# Reviewing nanobody substitutions against a Ligilactobacillus salivarius glycosyltransferase

The target was a glycosyltransferase family A protein from Ligilactobacillus salivarius, possibly just one domain of it. The binder was a 124-residue nanobody.

Target sequence: MEGKISVIVLAHGDEKELIRCVDRILNQNYKDYELVVVSTYRNLELEEKANNNDLMTLYVRDVDKLEELRAYALNKADGDRVLFVEPNDFLIDE

Starting nanobody: QVQLVESGGGLVQAGDSLRVSCAGSGFNRRYYAGGWFRQAPGKEREFVASIQDDDDIYYADSVRGRFTISRDNAESMMYLQMNSLKPEDTAVYYCAANRVDFQNPGDQSDYPYWGQGTQVTVSS

Predicted starting complex, target first:
């Protein structure tokens, strides 16, 4: 019962970095997680990913402040543990 | 594949009540936006009501106070309870859904998934 992880991505920057980050997370072999993405902007590719992937939930909110996005995402997360992933971080994971 | 199927339409008299239902399949999540739209003959499809993940509910002004949207996520069902029906409510009613939850989702372009529609006819 314990151990489900909510991976949280806050989208407030470059769309291409966000899409790569989301793809990397969704391509993980480990599948006992949820991906919660909270974005300040609409992006059709991201929305298609959410609609086609049961692990992913996407919320689009007109909120400018990062701390408000964090609080919103935490309120929506269902996991026993949370992991915040920054879109930029996967640029160095090679 | 996500599929939506409406039911519960029919012919009723002005002042009557009717409940239409939307059965979803292909959803295995509790997070989605749902909506009802309607299209009268010769008119554009128009927004009726929507319900969001946080149970934020929106109604078109023409139905506010008479119609109630609700859902049962465990059964993948969405409902529209229509009270005090008027002849101008005659239309094909469509349910729509999106797994993305966003603010102010009253535009039909906001929904990738649609049902086939169910006819509601209100005679005077």
């Amino acid at each position: 019962m314990e151990g489900k992880i909510s991976v949280i991505v806050l989208a407030h920057g470059d769309e291409k970095e966000l899409i790569r980050c989301v793809d990397r997370i969704l391509n993980q072999n480990y599948k006992d997680y949820e991906l919660v993405v909270v974005s300040t902007y609409r992006n059709l590719e991201l929305e298609e990913k959410a609609n086609n992937n049961d692990l992913m939930t996407l919320y689009v909110r007109d909120v400018d402040k990062l701390e408000e996005l964090r609080a919103y995402a935490l309120n929506k997360a269902d996991g026993d543990r949370v992991l915040f992933v920054e879109p930029n971080d996967f640029l160095i994971d090679e | 594949q996500v599929q939506l199927v409406e039911s519960g339409g029919g012919l009723v008299q002005a002042g009557d009540s009717l409940r239409v239902s939307c059965a979803g399949s292909g959803f295995n999540r509790r997070y989605y936006a749902g909506g009802w739209f309607r299209q009268a003959p010769g008119k554009e499809r128009e927004f009726v009501a929507s319900i969001q993940d946080d149970d934020d509910i929106y109604y078109a002004d023409s139905v506010r106070g008479r119609f109630t949207i609700s859902r049962d996520n465990a059964e993948s069902m969405m409902y529209l309870q229509m009270n005090s029906l008027k002849p101008e409510d005659t239309a094909v009613y469509y349910c729509a859904a999106n797994r993305v939850d966003f603010q102010n989702p009253g535009d039909q372009s906001d929904y990738p998934y649609w049902g086939q529609g169910t006819q509601v006819t209100v005679s005077s």

The target's site comprised a strand from Thr57 to Arg61, helical residues including Glu47, Asn51 and Tyr72, and loop residues Arg42, Asp54 and Asp62. Numbering is sequential along each chain, not an antibody scheme.

All structures and binding effects were computed, and none was measured experimentally. Each candidate was made from and compared with the template, the best design up to that point.

## R29N, D53Y and R99Q

Substituting R29N in CDR1, D53Y in CDR2 and R99Q in CDR3 made predicted binding weaker. In the template, Arg29 lay against target Asp54, while Asp53 and Arg99 formed salt bridges with target Lys76 and Asp54, respectively. The neutral replacements could not form such bridges, but the candidate had no reliable pose to show which loss mattered.

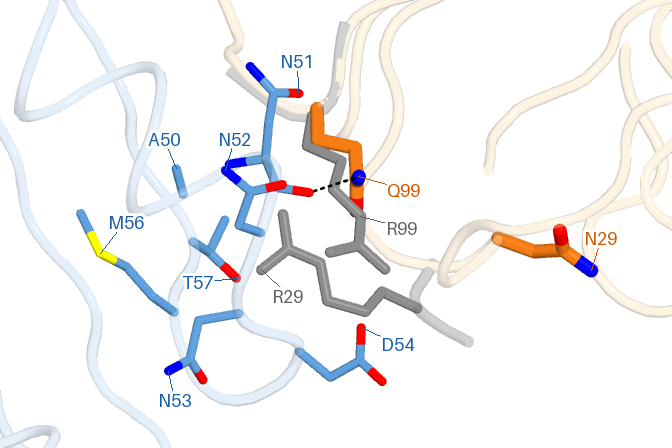
R99Q and R29N near target Asn51, Asp54 and Met56, with old side chains gray, new ones orange and target residues blue. Throughout, dashed lines are the polar contacts of just the one model drawn; a bond that most other predictions lack is treated as absent in the text.

## N98T

With N98T in CDR3, predicted binding was stronger. Threonine kept asparagine's hydrogen bond to target Asn51. Nearby, the binder's Phe102 reached target Glu47, Pro112 reached Asn51, and Gln103 gained a backbone hydrogen bond with Val60, although Arg29 lost its bond to target Met56. The branched side chain may have helped seat the loop. This candidate became the template.

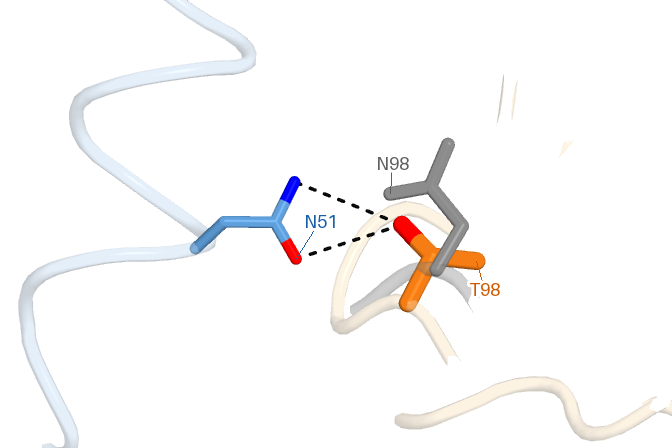
N98T beside target Asn51.

## D53L

D53L in CDR2 left predicted binding about the same. Leucine preserved the packing against target Tyr59 but gave up aspartate's hydrogen bond to it and the salt bridge to target Lys76. Those polar contacts apparently contributed little net benefit. The template was unchanged.

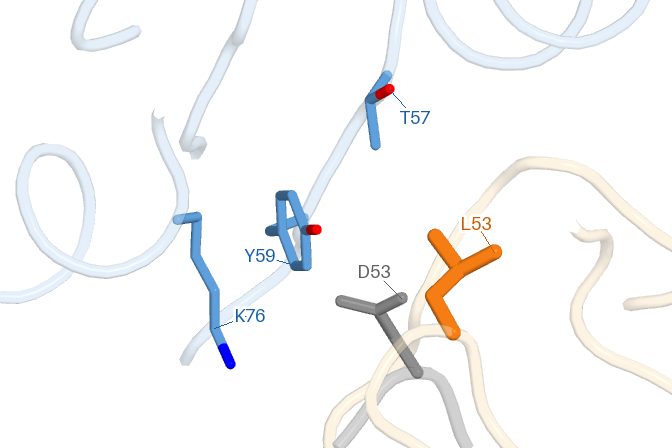
D53L with target Thr57, Tyr59 and Lys76.

## Q52N, Q103E and P112F

Q52N in CDR2, with Q103E and P112F in CDR3, gave stronger predicted binding. Asn52 only grazed target Arg61, whereas Gln52 had made no lasting contact. Glu103 still packed against Arg61, bringing a complementary charge, but lost glutamine's hydrogen bonds to the target backbone. Phe112 offered target Asn51 a broader surface than proline, and the binder's Asp54 gained contacts with target Arg61 and Tyr72. No substitution could be credited alone, and all three were carried forward.

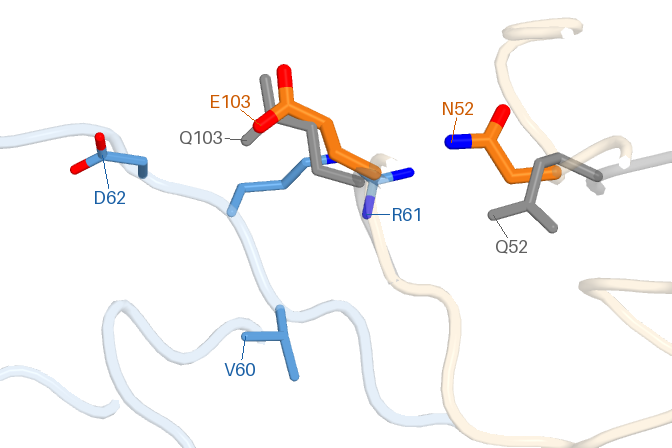
Q103E and Q52N near target Val60, Arg61 and Asp62.

## R99Y

Predicted binding became far weaker with R99Y in CDR3. Arg99 had packed against target Ala50 and Asn51 and formed a salt bridge with target Asp54. The tyrosine candidate could not be placed with confidence. This lone substitution suggested that a rigid, neutral ring was a poor replacement for a flexible, positive side chain there.

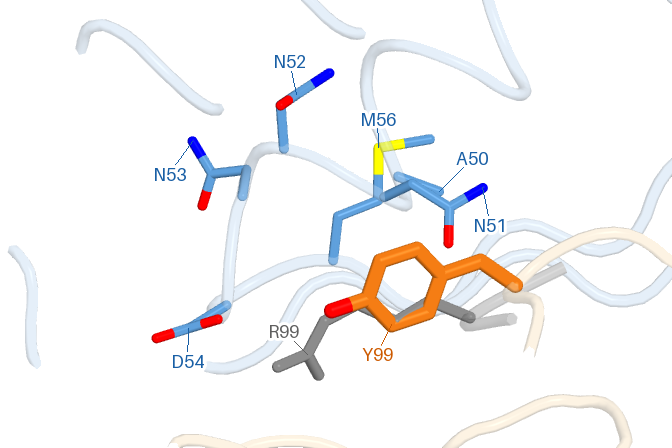
R99Y laid onto the earlier design's pose, near target Ala50, Asn51 and Asp54.

## N28Y, D101L and F112L

The candidate combining N28Y in CDR1 with D101L and F112L in CDR3 had much weaker predicted binding. Tyr28 lost asparagine's contact with target Asp54. Leu101 kept the backbone hydrogen bonds to target Leu58 and Val60 but not aspartate's salt bridge to Arg61, while Leu112 still touched target Asn51. CDR2 also lost hydrogen bonds to target Tyr59 and Tyr72. These scattered changes did not single out a cause.

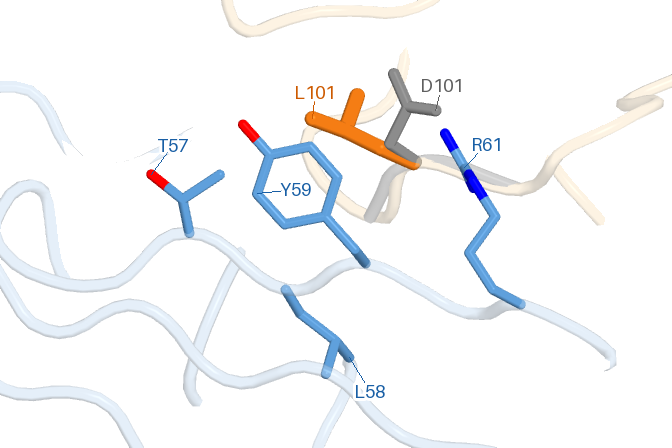
D101L beside target Leu58, Tyr59 and Arg61.

## R99K, D101V and D110Q

Three CDR3 substitutions, R99K, D101V and D110Q, together made predicted binding stronger. Lys99 retained the salt bridge to target Asp54 and added hydrogen bonds to the backbone of target Asn53, Asp54 and Met56. Val101, a residue well suited to strands, preserved the backbone pairing with target Leu58 and Val60 and the packing on Tyr59.

Positions 101 and 110 gave up salt bridges to target Arg61 and Arg42, but the binder's Glu103 now bridged to Arg61 and its Ser109 backbone bonded to Arg42. A charge at 101 was thus dispensable in this combination, which became the template.

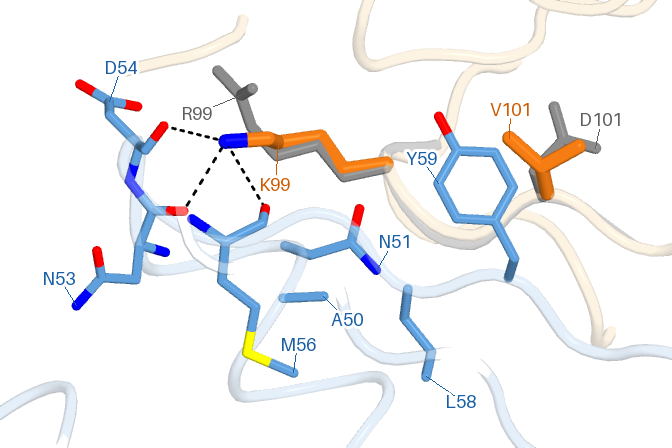
R99K and D101V with target Asn51, Asp54, Leu58 and Tyr59.

## K99R, N104D and F112P

Predicted binding was weaker after K99R, N104D and F112P, all in CDR3. Arg99 kept the salt bridge to target Asp54 but lacked the lysine residue's bonds to the surrounding backbone. Asp104 lost asparagine's hydrogen bond to target Asp62, plausibly through charge repulsion. Pro112 touched target Asn51 but, unlike phenylalanine, did not reach Glu48. Any of these losses could have contributed.

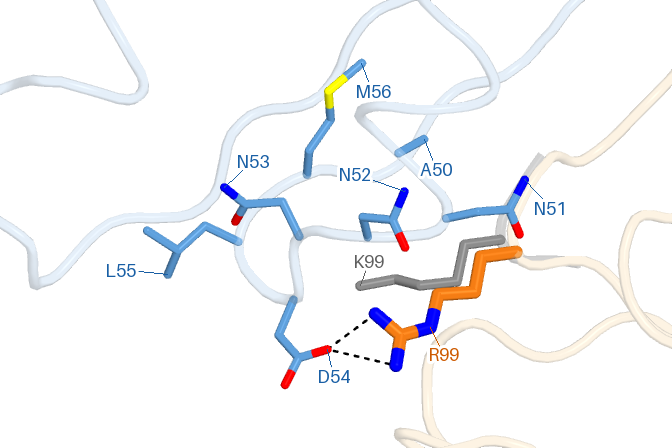
K99R near target Asn51, Asn53, Asp54 and Met56.

## Y31S, K99D and F102G

Y31S in CDR1, alongside K99D and F102G in CDR3, led to far weaker predicted binding. No dependable pose emerged. Tyr31 had contacted target Glu34 and Thr57, and Phe102 had covered target Arg42 and Val60, so both substitutions removed rings from the interface. Asp99 also put a negative charge where lysine had paired with target Asp54, a likely source of repulsion.

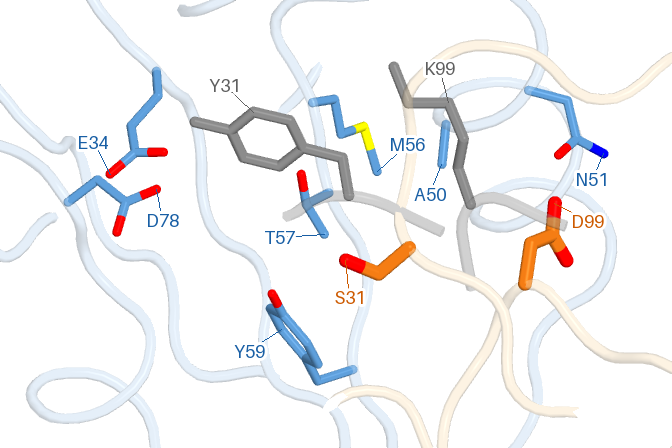
K99D and Y31S near target Glu34, Asn51 and Thr57.

## V100L, E103K and F112L

The CDR3 substitutions V100L, E103K and F112L left predicted binding much weaker, and the binder's placement uncertain. Val100 had fitted against target Glu47 and Leu58, where the longer leucine may have been crowded. Lys103 reversed the charge that had paired with target Arg61, and Leu112 removed the ring lying on target Glu48 and Asn51. Their separate effects remained unknown.

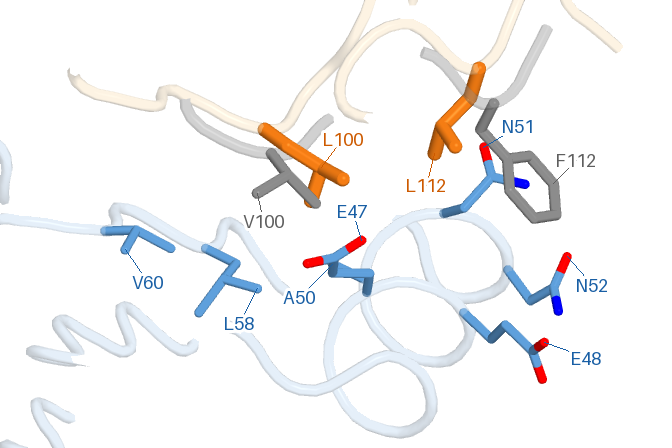
V100L and F112L near target Glu47, Glu48, Asn51 and Leu58.

## K99Y, V100E and V101M

Far weaker predicted binding followed K99Y, V100E and V101M in CDR3. No trustworthy complex was obtained. Tyrosine again removed the positive charge facing target Asp54, as it had when tried alone. Glu100 may also have been repelled by target Glu47, and Met101 replaced the compact valine that had packed on target Tyr59.

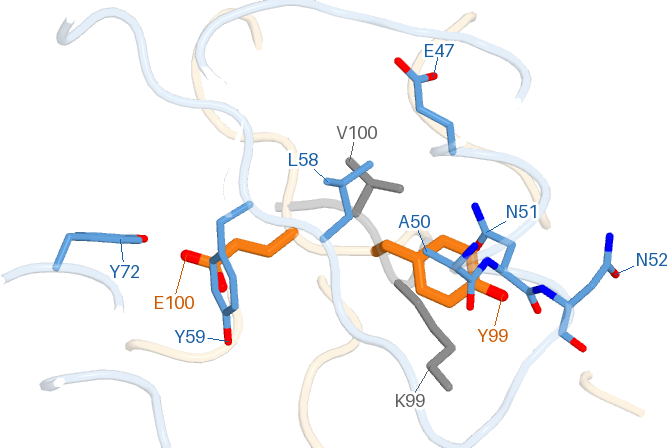
K99Y and V100E laid onto the earlier design's pose, near target Glu47, Asn51 and Leu58.

## R30K, Y31I and G106I

R30K and Y31I in CDR1, with G106I in CDR3, produced stronger predicted binding. Arg30 had bonded to the backbone of target Lys76, whereas Lys30 lay against target Asp54 and hydrogen-bonded to Thr57. Ile31 gave up tyrosine's contacts with target Glu34 and Thr57, and position 106 made no steady contact before or after.

Lys99 gained a bond to the backbone of target Asn51, while Thr98 lost its bond to that residue and CDR2 lost its salt bridges to target Lys76. Placing lysine beside an acidic residue may have helped, though that was not tested alone. All three substitutions entered the template.

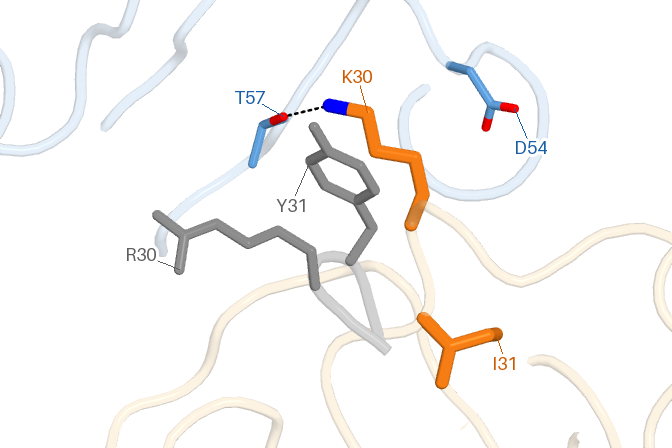
R30K and Y31I near target Asp54 and Thr57, with the old binder laid onto the new pose.

## D54E

Predicted binding was essentially unchanged by D54E in the binder's CDR2. Aspartate had made no persistent contact in this template, while the longer glutamate reached target Lys76 to form a salt bridge. As with D53L, pairing with that lysine seemed to matter little, and the template stayed as it was.

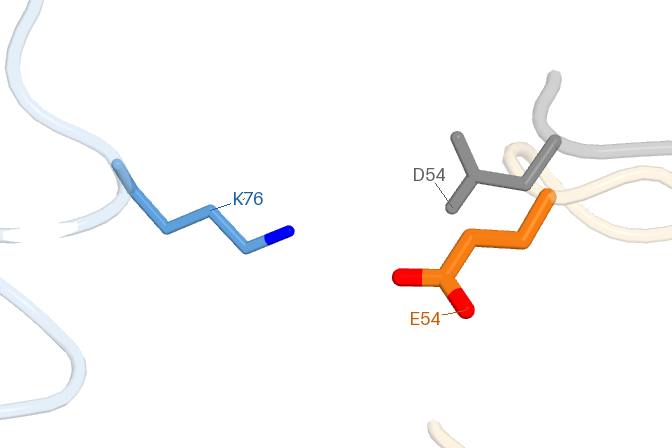
D54E beside target Lys76.

## T98V, K99I and S109D

With T98V, K99I and S109D in CDR3, predicted binding was far weaker. Val98 lost threonine's slight contact with target Asn51. Ile99 only brushed Asn51, without lysine's hydrogen bonds or its salt bridge to target Asp54, and the binder's Lys30 also lost its contacts. Asp109 turned serine's side-chain hydrogen bond with target Arg42 into a salt bridge, which evidently did not compensate.

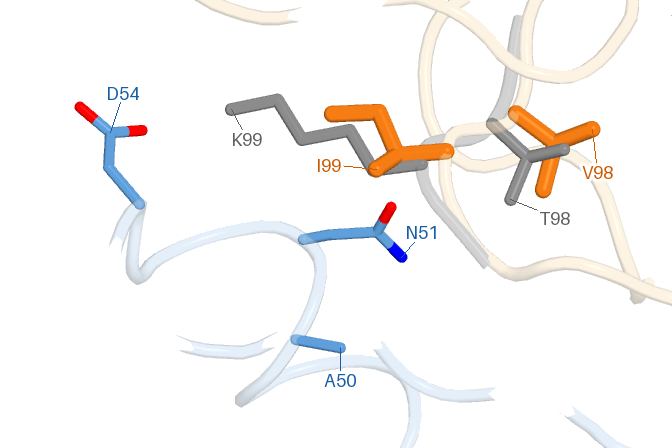
K99I and T98V near target Ala50, Asn51 and Asp54.

## K99H, F102L and F112H

Making K99H, F102L and F112H in CDR3 resulted in much weaker predicted binding. The pose was too uncertain to assign new contacts. Histidine, shorter and mostly neutral, was unlikely to replace Lys99 opposite target Asp54. The other substitutions reduced the nonpolar surface that Phe102 had offered target Arg42, Glu47 and Val60, and that Phe112 had offered Glu48, Asn51 and Asn52.

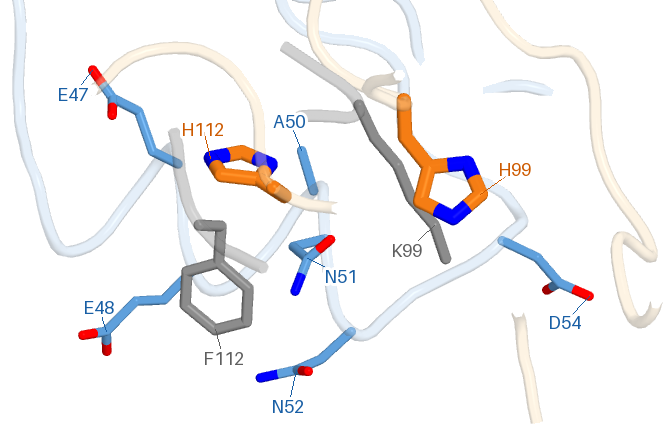
F112H and K99H with target Glu48, Asn51, Asn52 and Asp54.

## V100W, F102L and F112I

Predicted binding was also far weaker for V100W, F102L and F112I in CDR3. Although Lys99 remained, there was no convincing pose. Tryptophan may have been too large for valine's place against target Glu47 and Leu58. Leu102 and Ile112 stayed hydrophobic but lacked the flat rings that had covered target Val60 and Asn51, respectively, so shape may have mattered as well.

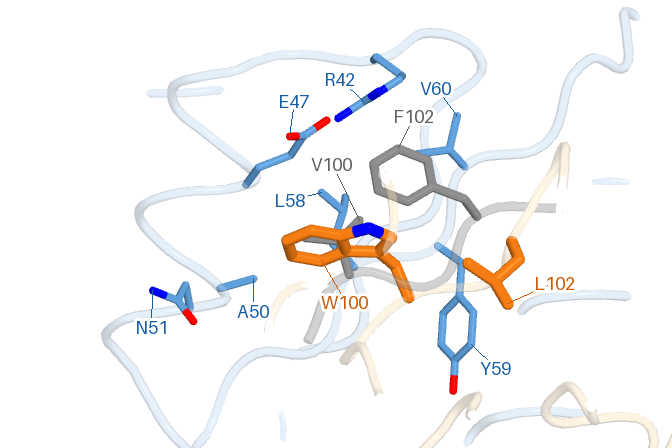
V100W and F102L near target Arg42, Glu47, Leu58 and Val60.

## K99H, V101E and F102W

K99H, V101E and F102W in CDR3 made predicted binding much weaker. Glu101 kept valine's backbone pairing, and Trp102 touched the same target residues as phenylalanine. His99 still packed on target Asn51 but lost the hydrogen bond to its backbone and the salt bridge to target Asp54. The binder's Lys30 and Tyr113 also lost contacts. This again suggested a need for positive charge at 99, without clearing the other substitutions.

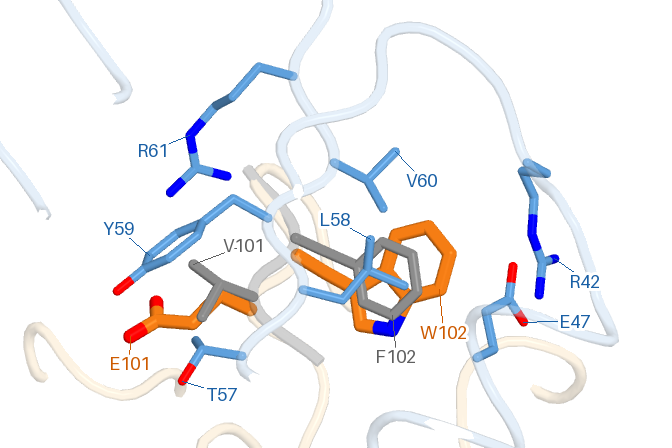
V101E and F102W with target Arg42, Glu47, Tyr59 and Val60.

## What the predictions favor at this site

The best design was the template established by R30K, Y31I and G106I, which also carried Q52N, N98T, R99K, D101V, Q103E, D110Q and P112F. Its predicted binding was far stronger than the starting nanobody's, and its interface was modelled with confidence.

Final nanobody: QVQLVESGGGLVQAGDSLRVSCAGSGFNRKIYAGGWFRQAPGKEREFVASINDDDDIYYADSVRGRFTISRDNAESMMYLQMNSLKPEDTAVYYCAATKVVFENPIDQSQYFYWGQGTQVTVSS

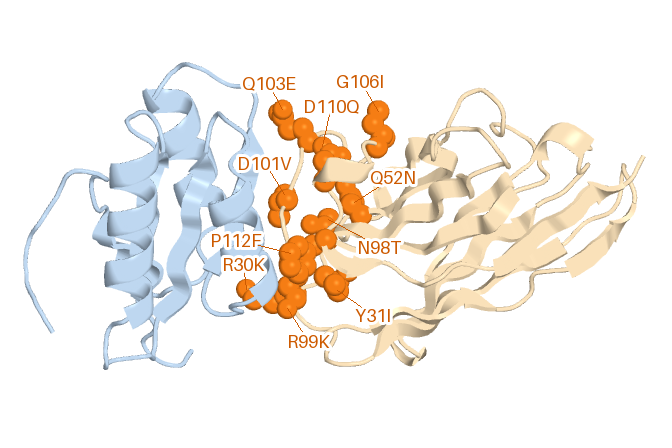
The final complex, with the target pale blue, the binder pale orange and side chains that differ from the start as orange spheres.

The predictions favored an interface carried mainly by CDR3. Binder position 99 called for a long, positive side chain facing target Asp54, with lysine present in the best design. Every candidate lacking lysine or arginine there had weaker predicted binding. Threonine at 98 was the only substitution to improve the prediction alone.

The remaining preferences were inferred from combined substitutions. Compact valines suited binder positions 100 and 101, the first packing on target Glu47 and Leu58 and the second pairing its backbone with the target strand. Phenylalanines suited 102, over target Arg42, Glu47 and Val60, and 112, along the helix around target Asn51. Glu103 complemented target Arg61, while Lys30, Ser109 and Tyr113 hydrogen-bonded to target Thr57, Arg42 and Asn51, respectively.

Salt bridges from CDR2 to target Lys76 offered little predicted benefit. The predictions argued most clearly against removing the positive charge at binder position 99, and more tentatively against enlarging Val100, making 103 positive, placing an acid at 104, or giving up either phenylalanine.